# A nanobody against glutamate-rich protein GrpB

Our target is glutamate-rich protein GrpB from Bacillaceae.

Target sequence: MHIYIYNSDEWRNNILFRDFLISHEWARKEYRELKERLAITYAFDRVSYTKAKAPFIRKILELARIQ

Starting nanobody, numbered sequentially along the chain: QVQLQESGGGLVQAGGSLRLSCAASGSISNLNAVGWYRQAPGKQRELVAHSVSGGNTGYADSVKGRFTISRDNAKNTVYLQMNSLKPEDTAVYYCNAVEFVVGSGVKEYWGQGTQVTVSS

The predicted pose of the binder on its target:
């Protein structure tokens, strides 16, 4: 029997991102505003919408990794 | 738009201290994060310390307890106090500021860097 607790860099990153937003009202506000504008800009293009969020997410994760 | 200029680098013996300054051409009080990166020859640039909006600070494990980031919003200046310096702290140190901007998500501002050299 094996337990596959593995490689959840994505899992860990999702938790780090969520926890940072929970702790920082300014980050929640900025993320909400980003999503609202990108939804207008890319209303019919989910791939571009997701791609355009990535720089924000990467920067938040960079900040969240050191404490 | 913010322009950043570092100063305070130089040559120092191991165990010594330096204080880096980063002067900003505009207000830093509304920036979402300010921080210091460093890059040694042949290595990737790494985040060393940051101060985020709301006052929280963070430090890389390699510098915790030795380095302190602070800011003076009235002077639009960010500082990095570096104590107990080691030869492995030798690098070019860069000031960084982050503004999250509608439509782009992230806007980063970088200084040109200041050399810190720690001799044995």
């Amino acid at each position: 029997m094996h337990i596959y607790i593995y490689n959840s860099d994505e899992w860990r990153n999702n938790i780090l991102f969520r926890d940072f937003l929970i702790s920082h009202e300014w980050a929640r506000k900025e993320y909400r505003e980003l999503k609202e504008r990108l939804a207008i800009t890319y209303a019919f293009d989910r791939v571009s919408y997701t791609k355009a969020k990535a720089p924000f997410i990467r920067k938040i994760l960079e900040l969240a990794r050191i404490q | 738009q913010v322009q950043l200029q570092e100063s305070g680098g130089g040559l120092v013996q191991a165990g010594g201290s330096l204080r880096l300054s980063c002067a900003a051409s505009g207000s830093i009080s509304n920036l979402n994060a300010v921080g210091w990166y460093r890059q040694a020859p042949g290595k990737q640039r790494e985040l060393v310390a940051h101060s985020v909006s709301g006052g929280n600070t963070g430090y890389a494990d390699s510098v915790k307890g030795r380095f302190t980031i602070s800011r003076d919003n009235a002077k639009n200046t960010v500082y990095l106090q570096m104590n107990s310096l080691k030869p492995e702290d030798t690098a070019v140190y860069y000031c960084n500021a982050v503004e999250f901007v509608v439509g782009s998500g992230v806007k980063e501002y970088w200084g040109q860097g200041t050399q810190v050299t720690v001799s044995s």

Nothing here is measured in a lab: every structure and outcome is a computed prediction.

## p.Ala33Phe, p.Ser53Lys, p.Gly58Tyr and p.Phe100Met

In the prediction, p.Ala33Phe, p.Ser53Lys, p.Gly58Tyr and p.Phe100Met together appear to compromise binding. In the starting binder, Ala33 in CDR1 rests on target Leu63. In CDR2, Ser53 contacts target Trp26, and Gly58 skims target Ile66 and Gln67. Phe100 in CDR3 nestles among target Trp26, Glu30, Phe56, Lys59 and Ile60. The variant has no reliable pose, so we cannot single out a cause.

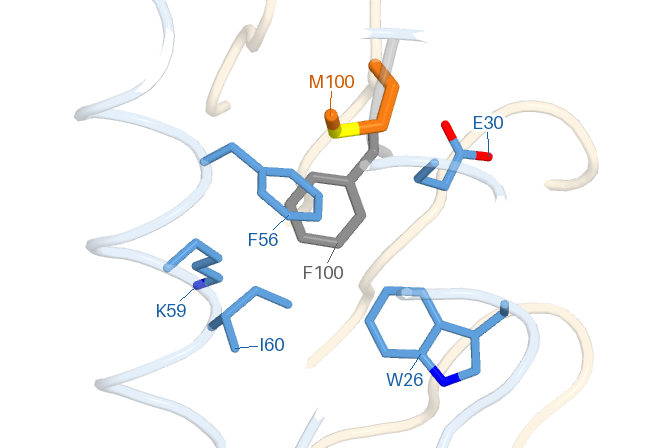
The p.Phe100Met site with target Trp26, Phe56 and Ile60, showing the old side chain in gray, the new in orange and target residues in blue. Each close-up shows one of several predicted models, with close polar atoms joined by dashes; some don't hold up in repeat predictions, and the text doesn't count them.

## p.Ser53Gly, p.Gly58Ala, p.Phe100Asp and p.Gly103Pro

With p.Ser53Gly, p.Gly58Ala, p.Phe100Asp and p.Gly103Pro, predicted association is disfavored relative to the running best, still our starting binder. Again the pose is uncertain. Aspartate brings negative charge to a largely hydrophobic site beside target Glu30, a plausible liability, though the other mutations may matter too.

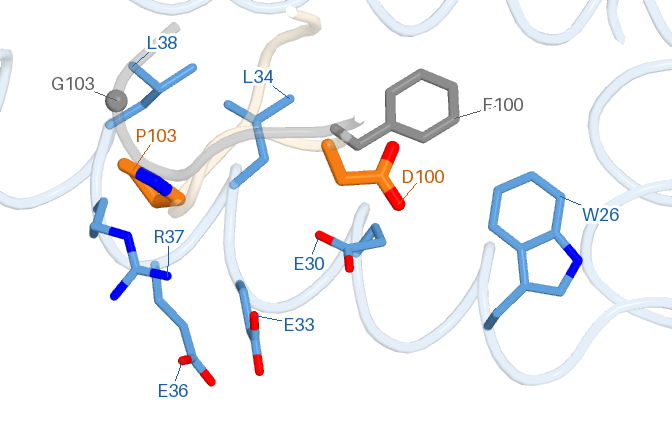
Mutations p.Phe100Asp and p.Gly103Pro laid onto the earlier pose, near target Trp26, Glu30 and Arg37.

## p.Val101Ser

Carrying p.Val101Ser, the binder forms a stronger predicted interaction than the running best. Val101 in CDR3 has no lasting target contact, whereas Ser101 hydrogen-bonds through its backbone to target Arg37. Binder Tyr59 also gains a backbone-to-backbone hydrogen bond with target Gln67. Perhaps the smaller residue lets the loop settle differently. We carry it forward.

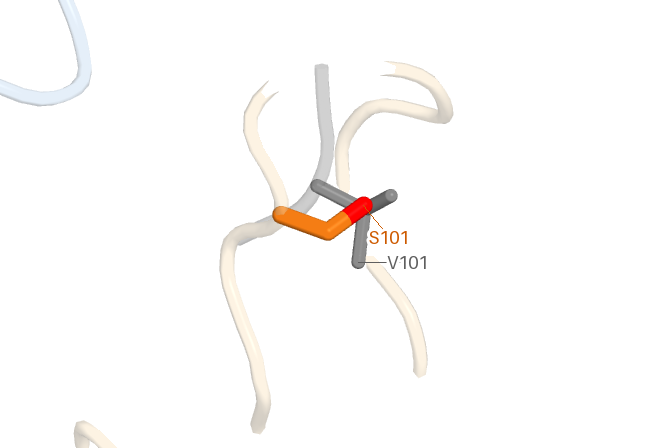
The p.Val101Ser site, with no target residue close enough to draw.

## p.Ser104Gly and p.Gly105Leu

The computed verdict on p.Ser104Gly with p.Gly105Leu is reduced binding. Gly104 gains a backbone hydrogen bond to target Glu30, while Leu105, like the glycine before it, only grazes target Arg37. Meanwhile, binder Ser101 and Val102 lose their contacts with Arg37, and binder Val106 leaves target Pro55. The new bond apparently cannot repay those CDR3 losses, so we keep the running best.

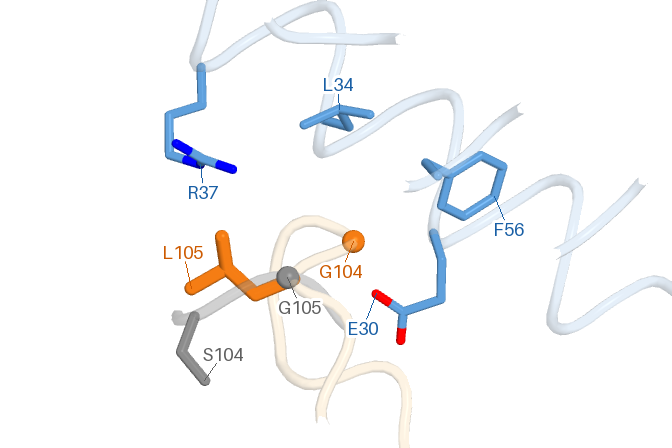
Mutations p.Ser104Gly and p.Gly105Leu near target Glu30, Leu34 and Arg37, with the old binder laid onto the new pose.

## p.Thr57Val and p.Gly105Phe

The p.Thr57Val, p.Gly105Phe form is predicted to grip the target far less tightly, and we set it aside. The original residues only brush target Gln67 and Arg37, respectively, yet no dependable pose survives. Bulk at binder position 105 may be unwelcome, but neither mutation is tested alone.

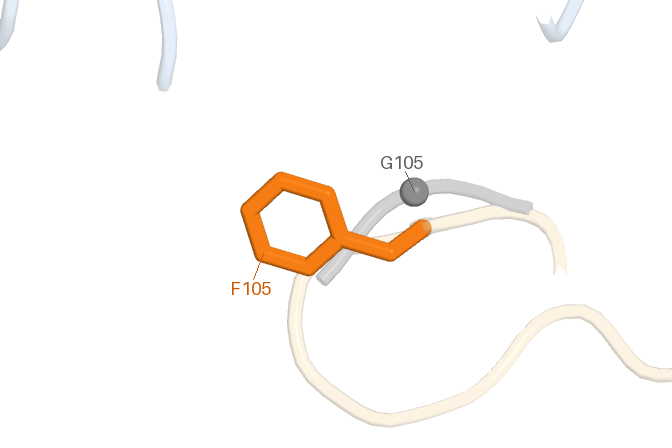
The p.Gly105Phe site, with no target residue within drawing range.

## p.Gly58Ser

In the model, p.Gly58Ser appears to compromise binding severely. Binder Gly58 makes only glancing contact with target Ile66 and Gln67, yet this small mutation alone leaves no credible pose. There may be no room for a side chain, or the backbone may need a shape that favors glycine. Gly58 stays.

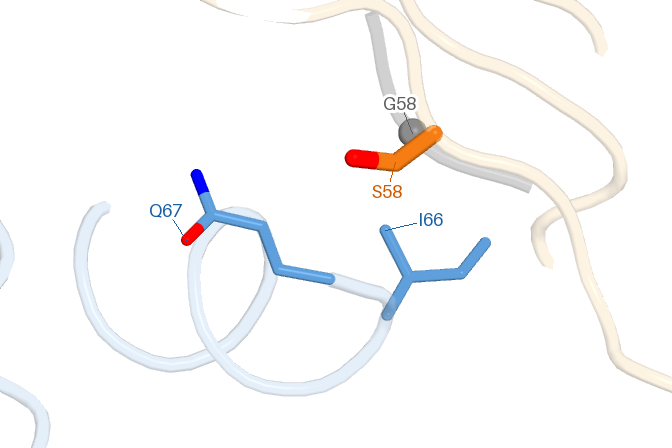
The p.Gly58Ser site beside target Ile66 and Gln67.

## p.Ala33Pro

With p.Ala33Pro, predicted association is on par with the running best. Proline, also compact and nonpolar, rests on target Leu63 as alanine does. Binder Ser53 and Asn56 lose hydrogen bonds to target Trp26 and His24, and binder Glu108 stops packing against target Lys59, without evident net cost. We keep alanine.

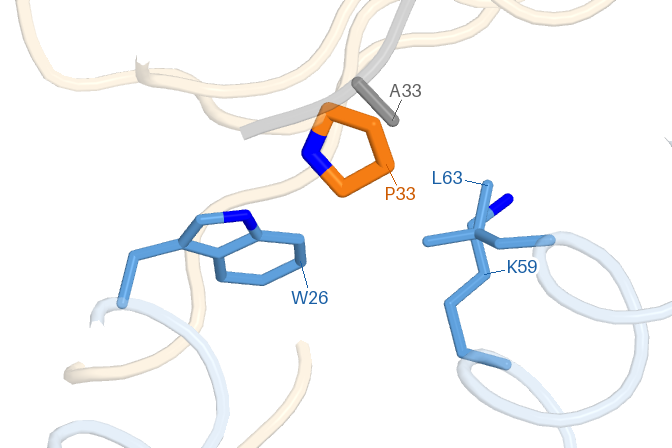
The p.Ala33Pro site with target Trp26, Lys59 and Leu63.

## p.Leu31Phe and p.Asn56Ser

Carrying p.Leu31Phe and p.Asn56Ser, the binder forms a stronger predicted interaction and becomes the running best. Binder position 31 has no steady target contact either way. Ser56 only grazes target His24, where asparagine makes a hydrogen bond, and binder Ser101 loses its bond to target Arg37. Binder Glu108 no longer sits near the like-charged target Glu62, which may help, but the contacts do not clearly explain the gain.

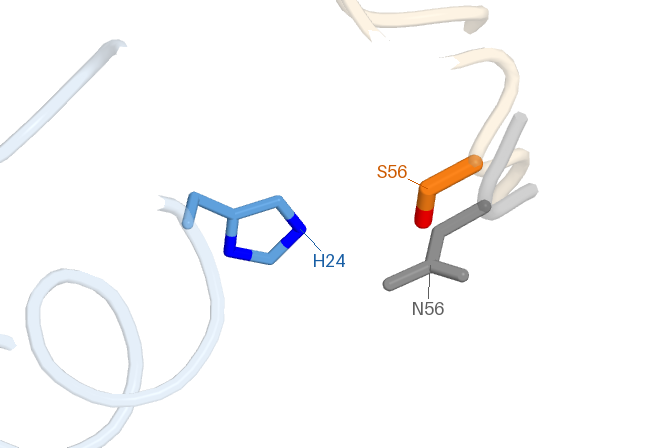
The p.Asn56Ser site beside target His24.

## p.Val52Leu, p.Ser53Lys, p.Val102Arg and p.Gly103Phe

The computed verdict on p.Val52Leu, p.Ser53Lys, p.Val102Arg and p.Gly103Phe is improved binding. In CDR2, Val52 leans on target Trp26, while the longer leucine reaches target Phe20, His24 and Leu63. Lys53 preserves serine's packing and backbone hydrogen bond with Trp26.

In CDR3, Val102 has by now no stable contact, but arginine lies against the oppositely charged target Glu33 and bonds through its backbone to target Arg37. Phe103, like glycine, merely brushes Arg37. Broader coverage plausibly explains the gain, and all four go forward with shared credit.

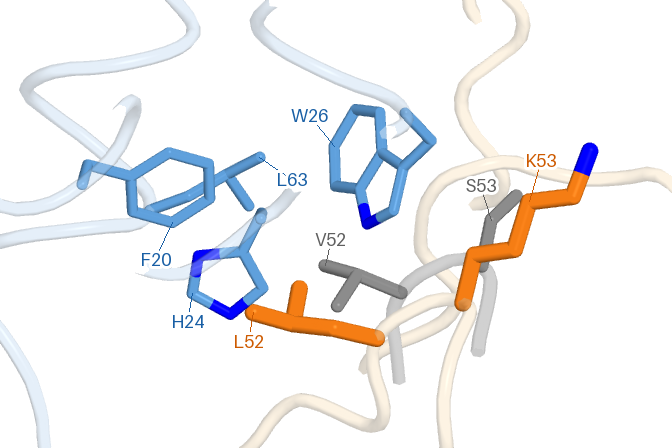
Mutations p.Val52Leu and p.Ser53Lys with target Phe20, His24, Trp26 and Leu63.

## p.Leu52Val, p.Lys53Tyr, p.Ser56Asn and p.Arg102Lys

The form with p.Leu52Val, p.Lys53Tyr, p.Ser56Asn and p.Arg102Lys is predicted to grip far less tightly. Val52 retreats from the target's Phe20 patch to Trp26, and Tyr53 keeps the backbone bond to Trp26 but loses the packing. Ser56 hydrogen-bonds to target His24 in the current model, whereas Asn56 hardly reaches it. Lys102 gives up target Glu33 and the bond to Arg37, suggesting that positive charge alone may not preserve those contacts. We keep none of these.

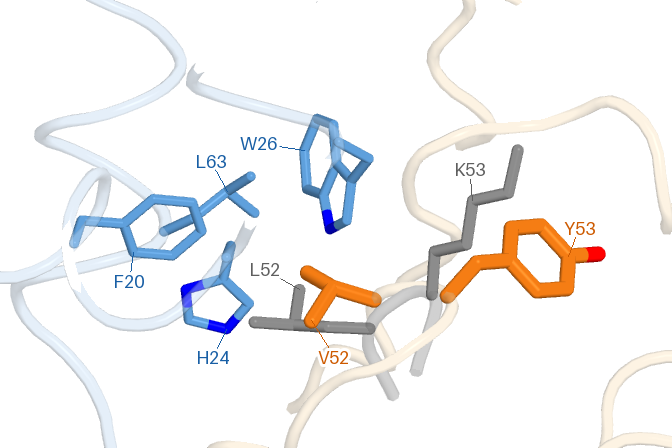
Mutations p.Leu52Val and p.Lys53Tyr with target Phe20, His24, Trp26 and Leu63.

## p.Ser104Thr and p.Gly105Ala

In the prediction, p.Ser104Thr with p.Gly105Ala appears to boost binding. Binder position 104 remains without a steady contact, but Ala105 now meets target Leu34. Binder Phe100 adds target Leu63, and binder Phe103 settles against target Arg37. A methyl group may fit where leucine and phenylalanine are too large, although each comes with a partner mutation. This is our new running best.

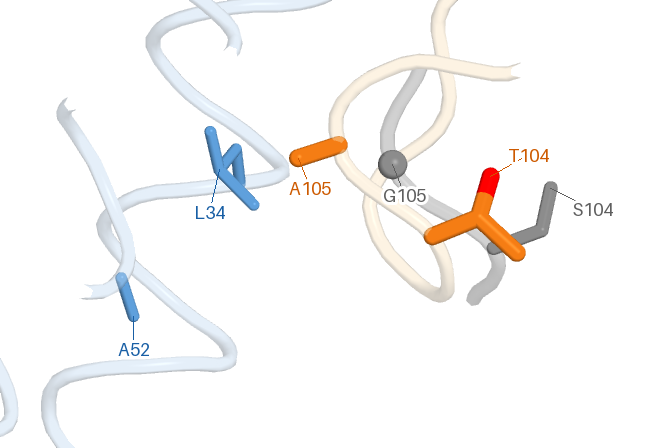
Mutations p.Gly105Ala and p.Ser104Thr near target Leu34 and Ala52.

## p.Gly58Val and p.Asn96Gly

With p.Gly58Val and p.Asn96Gly, predicted association is strongly disfavored relative to the running best. Binder Asn96 only skims target Lys59, yet the variant has no trustworthy pose. Given the serine result, replacing Gly58 is our likelier suspect, and we drop both mutations.

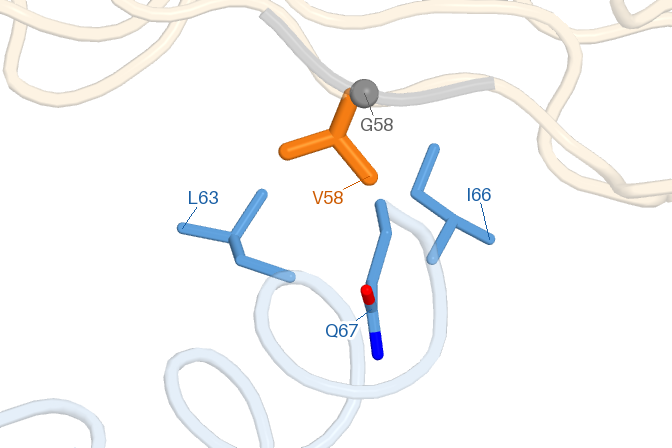
Mutation p.Gly58Val laid onto the earlier pose, near target Leu63, Ile66 and Gln67.

## p.Ser56Asn and p.Gly58Glu

Carrying p.Ser56Asn and p.Gly58Glu, the binder forms a far weaker predicted interaction, again without a reliable pose. The pair disturbs both the serine bonded to target His24 and the glycine beside target Ile66. Asparagine is tolerated in the starting binder, so suspicion again falls on position 58. We keep neither.

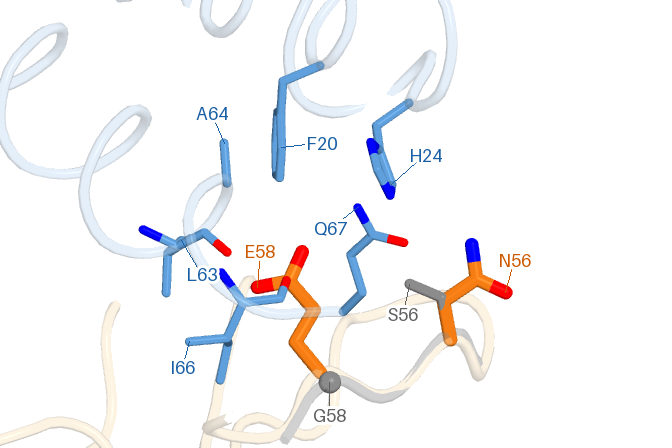
Mutations p.Gly58Glu and p.Ser56Asn laid onto the earlier pose, near target His24, Ile66 and Gln67.

## p.Lys107Thr

The computed verdict on p.Lys107Thr is essentially unchanged binding. Neither residue at this CDR3 position makes lasting target contact, which probably explains the indifference. Lysine stays.

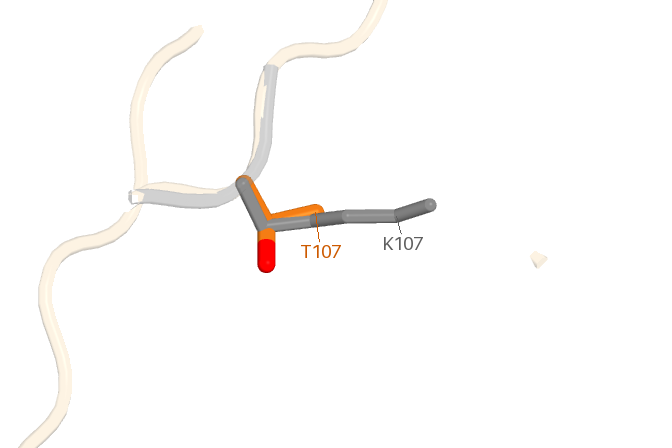
The p.Lys107Thr site, with no target residue near enough to show.

## p.Phe100Gly

The p.Phe100Gly form is predicted to grip far less tightly. The binder's ring lies against target Trp26, Glu30, Phe56, Lys59, Ile60 and Leu63, while glycine only grazes Glu30. Binder Arg102 and Phe103 also lose their packing. New hydrogen bonds from binder Asn32, Asn96 and Ser101 do not compensate. This isolated mutation marks Phe100 as a likely anchor, and we retain it.

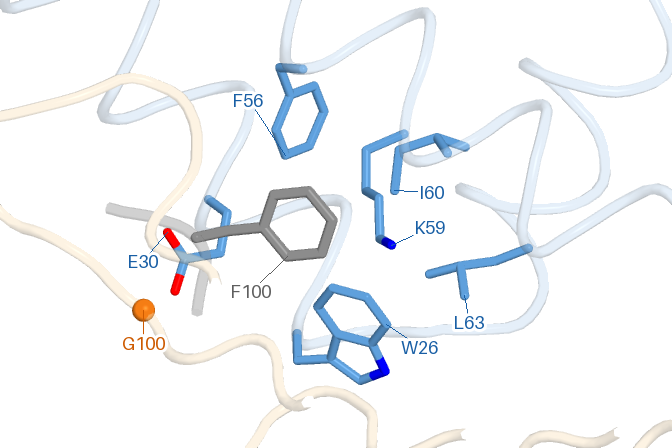
The p.Phe100Gly site among target Trp26, Phe56, Ile60 and Leu63.

## p.Ala33Leu, p.Leu52Arg, p.Ser56Arg and p.Val106Leu

In the model, p.Ala33Leu, p.Leu52Arg, p.Ser56Arg and p.Val106Leu appear to compromise binding severely. Leu33 adds target Lys59 to its Leu63 contact, while Leu106 keeps target Pro55 but loses Lys59. Arg52 leaves the target's Phe20 patch for Trp26, and Arg56 loses target His24.

Binder Asn32 also leaves target Trp26, and binder His50 loses its bond to target Leu63 and its packing on Ile66, although binder Asn96 and Ser101 gain hydrogen bonds. Long, charged side chains may unseat CDR2, but we cannot apportion blame. The running best stands.

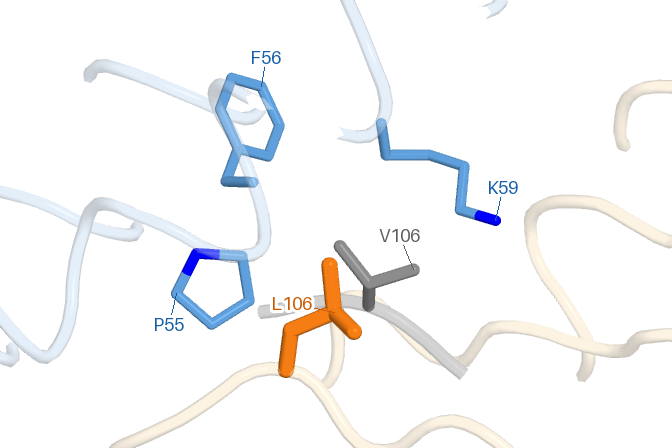
The p.Val106Leu site with target Pro55, Phe56 and Lys59.

## p.Asn32Phe and p.Tyr59Val

With p.Asn32Phe and p.Tyr59Val, predicted association is strongly disfavored, and we keep neither. Phe32 still rests on target Trp26, and Val59 retains the backbone bond with target Gln67. Binder Phe100 loses target Leu63 and binder Arg102 loses target Glu33, hinting at a shifted CDR3, but these losses hardly explain so large a drop.

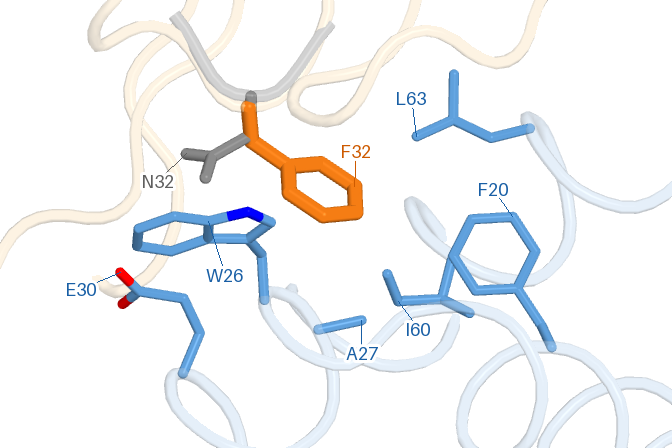
The p.Asn32Phe site near target Phe20, Trp26 and Glu30.

## What this target wants from a binder

Our overall best carries p.Leu31Phe, p.Val52Leu, p.Ser53Lys, p.Asn56Ser, p.Val101Ser, p.Val102Arg, p.Gly103Phe, p.Ser104Thr and p.Gly105Ala. It is predicted to bind far better than the start, with a confidently modelled interface.

Final sequence: QVQLQESGGGLVQAGGSLRLSCAASGSISNFNAVGWYRQAPGKQRELVAHSLKGGSTGYADSVKGRFTISRDNAKNTVYLQMNSLKPEDTAVYYCNAVEFSRFTAVKEYWGQGTQVTVSS

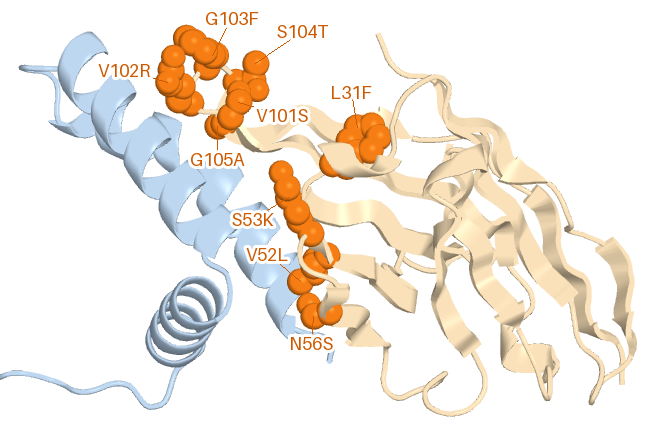
The final complex, with the target pale blue, the binder pale orange and side chains that differ from the start as orange spheres.

The predictions favor a large hydrophobic anchor, binder Phe100, among target Trp26, Phe56, Ile60 and Leu63. They also favor glycine at binder position 58, beside target Ile66 and Gln67. Single mutations support both choices, and support serine over valine at binder position 101.

Combined mutations suggest a medium aliphatic Leu52 against target Phe20 and Leu63, a small polar Ser56 by target His24, Arg102 and Phe103 along target Glu33 and Arg37, and a small Ala105 against target Leu34.

Other contacts are present from the start and mostly untested. Binder Tyr37 hydrogen-bonds to target Lys59 and Glu62, binder Glu108 forms a salt bridge with Lys59, and binder Leu47 and His50 cover target Leu63 and Ile66.

The predictions argue against any side chain at binder position 58 and against stripping the ring from position 100. More tentatively, they discourage bulk at 105 and arginines at 52 and 56. Across these variants, extra hydrogen bonds do not make up for lost packing.